A surface rich in leucine and other nonpolar side chains, interspersed with arginine and glutamate, poses a mixed chemical problem: a binder has to cover the greasy parts while leaving the charges paired or solvated. The largely helical site examined here belongs to a bacterial HTH-type transcriptional regulator, and the binder was a 74-residue minibinder. All structures and binding outcomes were computational predictions, and none was measured experimentally.

Target sequence: MKPPSEKSAGRRKSRPSFEPLQPHEIELADFFVRMAGILGVPRSVAEIYALLYVSSGPLDFDHIQGRLGISKGSVSQGLKFLRDHEMVLSVKEKGARRERWQPTPSLAASLVALLRSQVLPALEQAQPGLQRVLADAQQRGAQPEVIERLSRLNRWNSRALELAPLLLPPPGA

Starting binder: SAEADEDLFALLFQFFFLTNPAALEREGGSPEGTKEILESMLAFNETALARGSEFPEALRATIRILKEELAEYD

Co-folded model of the target and the binder:
Amino acid sequence: MKPPSEKSAGRRKSRPSFEPLQPHEIELADFFVRMAGILGVPRSVAEIYALLYVSSGPLDFDHIQGRLGISKGSVSQGLKFLRDHEMVLSVKEKGARRERWQPTPSLAASLVALLRSQVLPALEQAQPGLQRVLADAQQRGAQPEVIERLSRLNRWNSRALELAPLLLPPPGA
Amino acid sequence: SAEADEDLFALLFQFFFLTNPAALEREGGSPEGTKEILESMLAFNETALARGSEFPEALRATIRILKEELAEYD
Repeated sequence: MKPPSEKSAGRRKSRPSFEPLQPHEIELADFFVRMAGILGVPRSVAEIYALLYVSSGPLDFDHIQGRLGISKGSVSQGLKFLRDHEMVLSVKEKGARRERWQPTPSLAASLVALLRSQVLPALEQAQPGLQRVLADAQQRGAQPEVIERLSRLNRWNSRALELAPLLLPPPGA
Repeated sequence: SAEADEDLFALLFQFFFLTNPAALEREGGSPEGTKEILESMLAFNETALARGSEFPEALRATIRILKEELAEYD
């Protein structure tokens, strides 16, 4: 059994504090990366969040970049996305020269924030247009296949608007 | 609790699929694969509801929708 290595060349970024990952933490990280792919979130954003999520303390920009091996632009854009969606917090302690980043306290809260900020407004904004497109196609006598596809889109949008209140806290909470 | 977090995460995951048919079709890769994804979501939800999940109304609503979608497959 190989013990953890103390190779001097790679020690600069060794674990800042040791914490064994629990099985459910590993499963949540895997689901987060998979969900990001489904939501159309860039892989780099998902990787930044997963790194912060499994880290015992906040990381600065250079640590994030060094651990992931991705471009400065990708780290910058990914942190902006995560901050804008309230999935990470920036912290600055004790006159530190650089911001450090950590996830918000709850994965569920982060996903609710993403749903509220990104998905729900898009669904609300799309509904009148989807209804109008279907009505126009019906009035023109469009092909039955087209009418069915437009009807499905309207049905899916309506389902989303039905489900969202069941998953989100009341406004102003 | 970890169990409530798993249920909420699953419901949010299903919410995304059920509101983004292009993503669902892409993940399924075929009508058969899509049906399998929907069946897996249904099984998870029915198990969670039977266990006494903290989200019974969301689970029931999602189960109804999943059954409606599955009825369109032969």

Each round mutated the incumbent, the best binder so far, and was ranked against it.

Round 1 made E57V in binder helix 4, where the glutamate grazed target L166. The variant ranked lower and could not be placed confidently on the target. So marginal a contact did not explain this, although valine's poor helix propensity may have contributed.

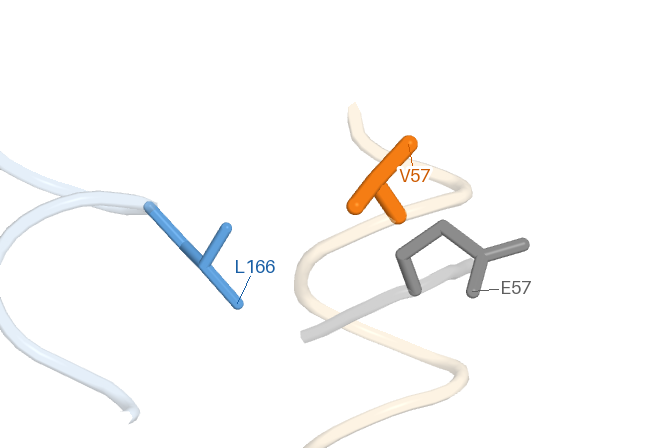
E57V beside target L166, with the old side chain in gray, the new one in orange and the target in blue. Throughout, dashed lines are the polar contacts of just the one model drawn; the description keeps to bonds found in a majority of the models.

In round 2, R64Y replaced a helix 4 arginine that formed a salt bridge with target E162. Predicted affinity decreased, and no reliable binding mode emerged. Tyrosine cannot supply the positive charge, which suggested that the ion pair helped position this helix.

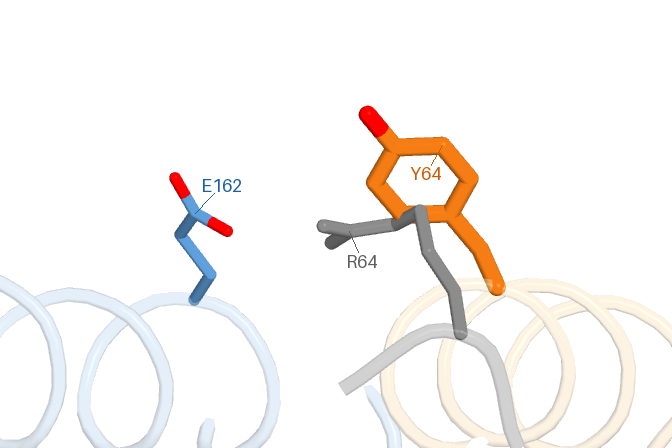
R64Y with target E162.

Round 3 introduced F15I in helix 1, where the phenylalanine lay among target L115, V119, A160, L163, A164 and L167. The mutation was computed to be unfavorable, and the binder's placement became uncertain. A shorter, branched side chain probably could not span this nonpolar pocket as the ring had.

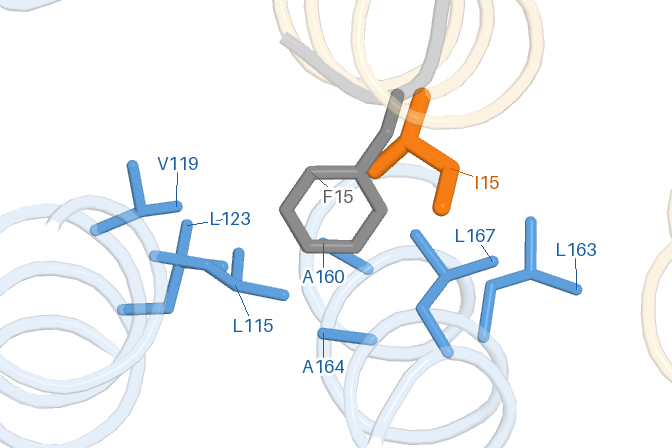
F15I among target L115, V119, L123, A160, L163, A164 and L167.

Round 4 tested L12F at a helix 1 leucine resting against target L111 and L167. The ranking was essentially unchanged, and the starting design remained the incumbent. The ring kept target L111 and exchanged L167 for L114 and L115, apparently an even trade of nonpolar contacts.

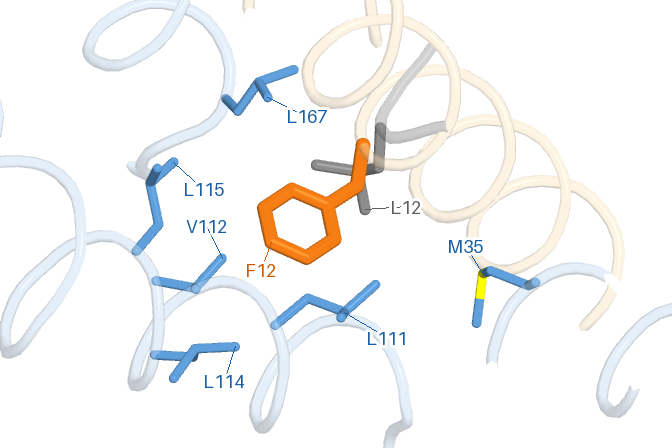
L12F with target M35, L111, V112, L114, L115 and L167.

In round 5, F16A removed a helix 1 ring that contacted target I38 and L39. The result was a large predicted gain, and the variant became the incumbent. The alanine retained target L39. Elsewhere, binder F15 reached target L168, binder A58 reached target L167, and binder T19 moved from target A160 to L123, while binder L12 lost target L167. The bulky ring may have kept the rest of the interface from seating well, despite making contacts of its own.

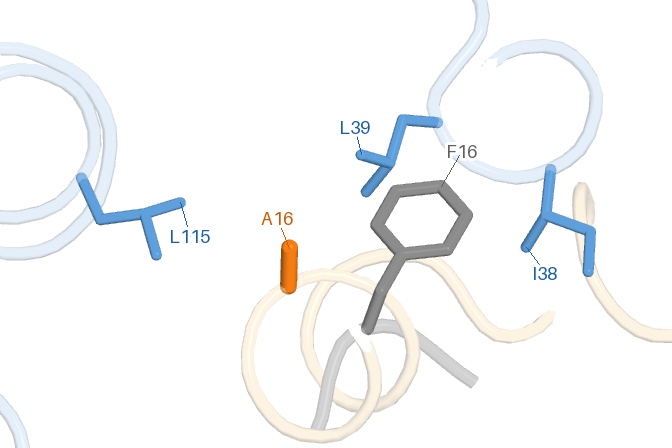
F16A with target I38, L39 and L115.

Round 6 made E25N in helix 2, at a glutamate in marginal contact with target R152. This variant ranked worse. The asparagine had no persistent partner, and nonpolar contacts rearranged, with binder F15 exchanging target L168 for V119. Losing a negative charge near the arginine plausibly removed some longer-range attraction.

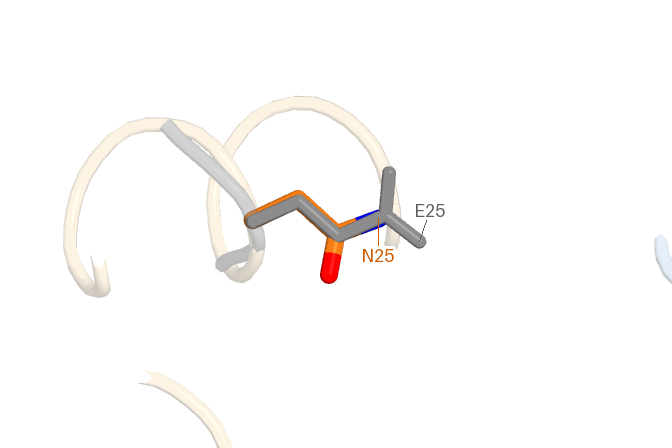
E25N, with the previous binder overlaid on the new pose and no target residue near enough to draw.

Round 7 combined E25H, at that same glutamate, with E27L, at a helix 2 glutamate salt-bridged to target R34. Predicted affinity decreased sharply. Neither new side chain engaged the target consistently. Removing acidic groups near target arginines was the likely cost, although the share of each mutation could not be separated.

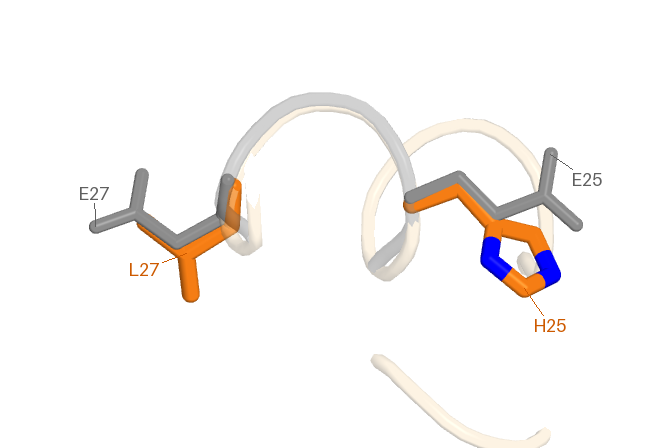
E25H and E27L, with the previous binder overlaid on the new pose and no target residue within drawing range.

In round 8, I37E and S40W altered helix 3 positions that had no lasting contact with the target. The pair ranked lower. The new residues made none either, yet the pose shifted: binder L12 lost target A108 and V112, and binder F15 lost target L168. An indirect effect through the binder's own packing was a possible cause.

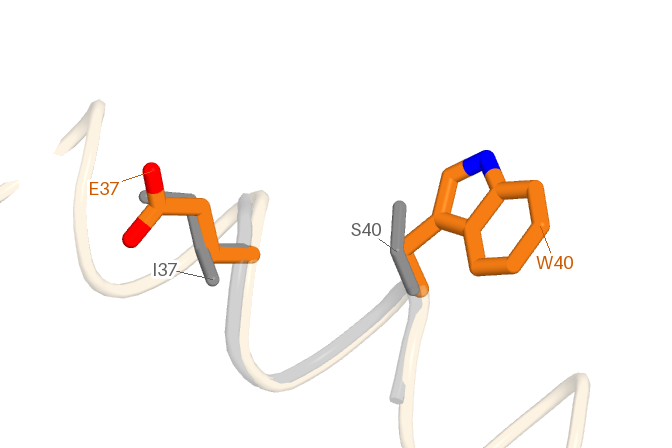
I37E and S40W, with the previous binder superimposed on the new pose and no target residue close enough to show.

Round 9 introduced F17W in helix 1, where the phenylalanine leaned on target I38. Predicted affinity stayed about level, and the mutation was not retained. Tryptophan met the same isoleucine, so its larger ring seemed to find nothing further to cover.

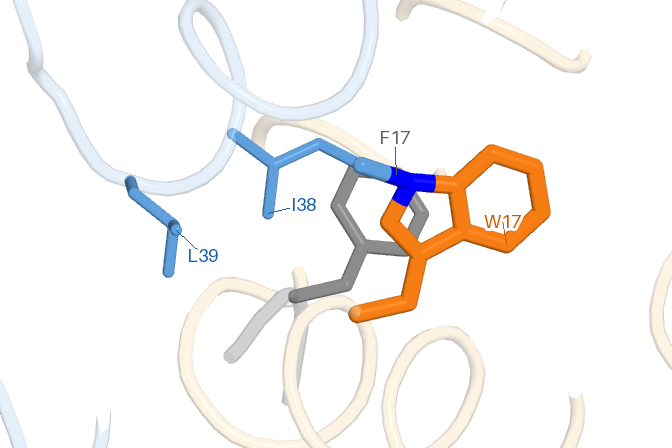
F17W with target I38 and L39.

Round 10 tested A58L at a helix 4 alanine lying against target L166 and L167. A predicted loss followed. The leucine added target L163, but binder L11 lost target L167 and binder F15 lost target L168, even as other helix 1 contacts formed. The extra bulk may have displaced neighboring side chains from better positions.

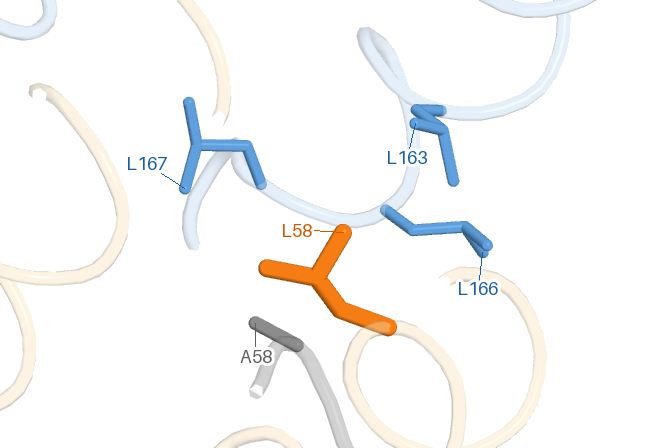
A58L with target L163, L166 and L167.

Round 11 paired T19A in helix 1 with A61L in helix 4. The threonine had contacted target V119 and L123, whereas the alanine had only brushed target L163 and L166. The double mutant ranked higher and became the incumbent. Binder A19 kept target L123, and binder L61 settled against target E162, L163 and L166. Binder F15 also gained target V119 and L123. Removing a hydroxyl from nonpolar surroundings and filling a gap with leucine could each have helped, but neither was tested alone.

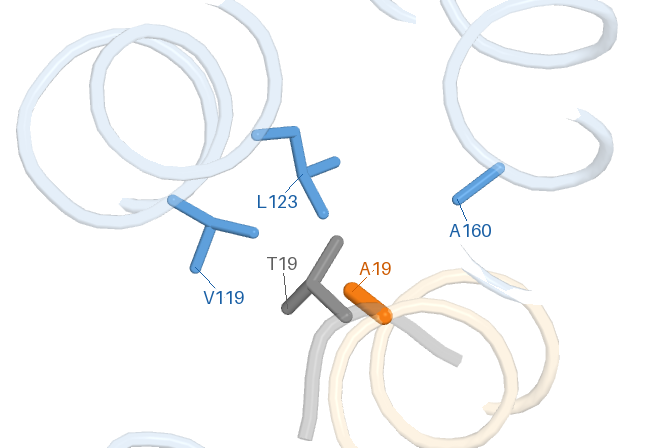
T19A with target V119, L123 and A160.

In round 12, I65V shortened a helix 4 side chain that lay against target R159. The change was computed to be unfavorable. Valine still touched R159, so the contacts offered no clear explanation, though it may have covered less of the arginine's aliphatic stem.

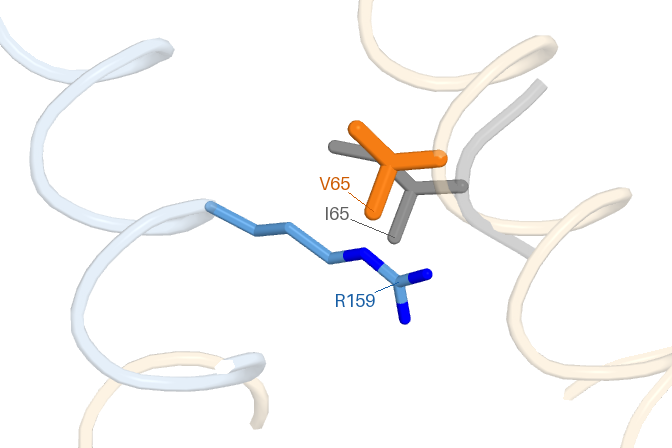
I65V with target R159.

Round 13 made P21Y in helix 2, where the proline sat against target W156. The variant ranked far worse, with no dependable bound arrangement. Proline can both stack on an indole ring and constrain the backbone at the start of a helix, and the much larger tyrosine probably disrupted that fit.

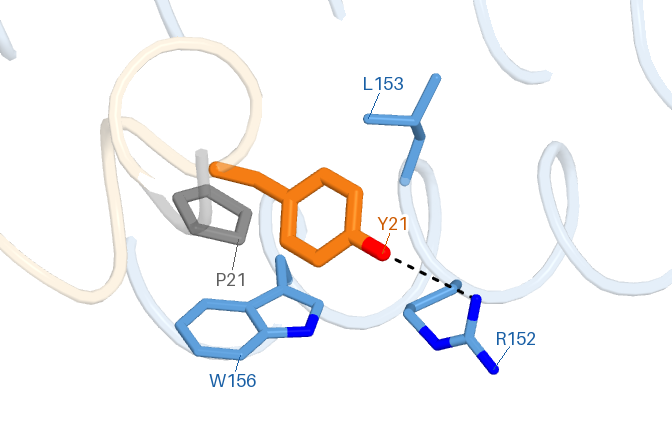
P21Y with target R152, L153 and W156.

Round 14 introduced L18I at a helix 1 leucine touching target W156 and A160. Predicted affinity increased, and this variant took over as the incumbent. Isoleucine kept both partners and added target R159. Binder A58 regained target L167, while binder F15 gave up target V119 and L123. Because the two side chains are isomers, the benefit most likely came from shape.

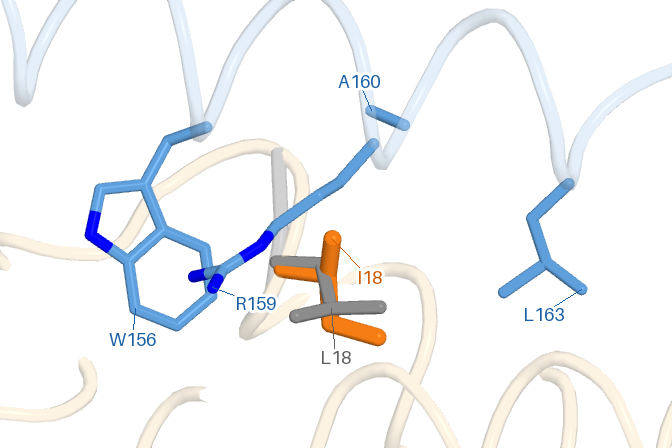
L18I with target W156, R159, A160 and L163.

In round 15, L12A truncated the leucine that by then contacted target L111, V112 and L115. The mutation was computed to be roughly neutral, and the incumbent stood. Alanine kept only target L111, but binder L8 picked up target V112 and binder F9 picked up target A108. These neighbors appeared to compensate, consistent with the tolerance seen for L12F.

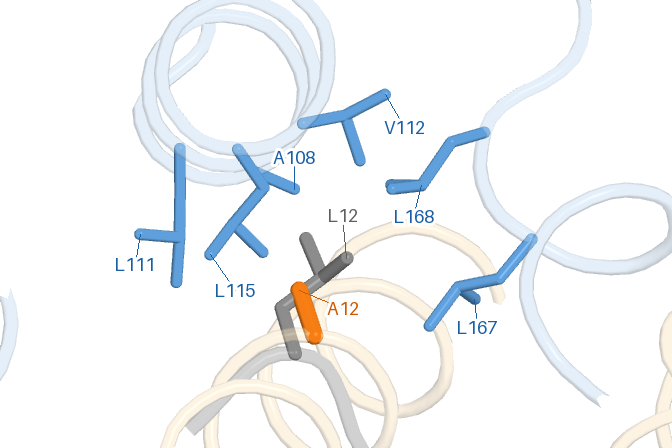
L12A with target A108, L111, V112, L115, L167 and L168.

Round 16 combined F15K with E25D. The phenylalanine was surrounded by target L115, A160, L163, A164, L167 and L168, and the glutamate just reached target R152. The outcome was a large predicted loss, and the complex could not be modelled with confidence. Placing a charge in the nonpolar pocket was the likelier cause, given the F15I result and the charge preserved by E25D, but the pairing left this unproven.

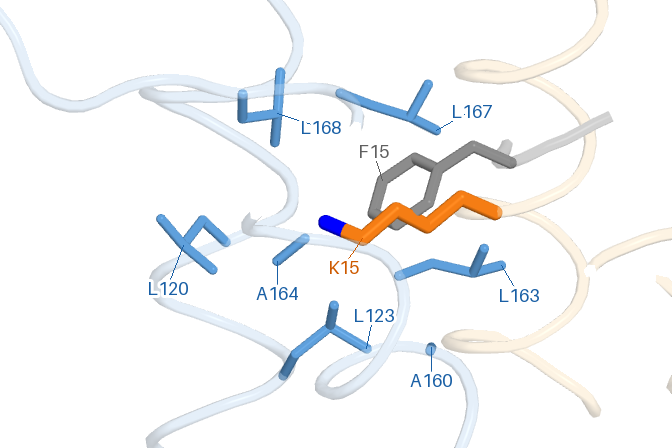
F15K with target L120, L123, A160, L163, A164, L167 and L168.

The best design overall came from round 14. It carried F16A, L18I, T19A and A61L, ranked far higher than the start, and had a confidently predicted interface.

Final binder: SAEADEDLFALLFQFAFIANPAALEREGGSPEGTKEILESMLAFNETALARGSEFPEALRLTIRILKEELAEYD

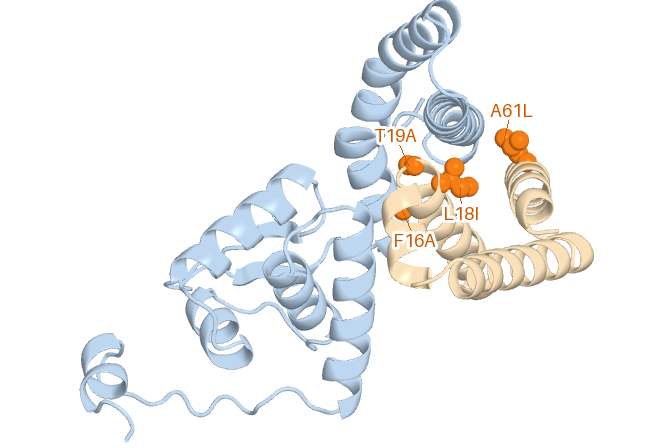
The final complex, with the target in pale blue, the binder in pale orange and side chains that differ from the start as orange spheres.

The predictions favored a nonpolar interface carried by binder helices 1 and 4. It centered on the aromatic F15, in the pocket lined by target L115, A160, L163, A164, L167 and L168. Binder I18 and P21 supplied compact shapes against target W156, and binder I65 was preferred to valine against target R159. Alanine was favored at binder positions 16 and 58, as was the combination of a small A19 with a larger aliphatic L61. Binder position 12 tolerated nonpolar side chains of varied size, and position 17 accepted either aromatic tried. Binder F9 and F13 covered target F31 but were never varied.

Around this core, the predictions favored complementary charges: binder R64 against target E162, and binder E25 and E27 near target R152 and R34. The untested binder E68 and E69 paired with target R159. The changes to avoid were removing peripheral charges, including binder E57, replacing binder F15 or P21, placing bulk at positions 16 or 58, and altering helix 3 as I37E and S40W together did.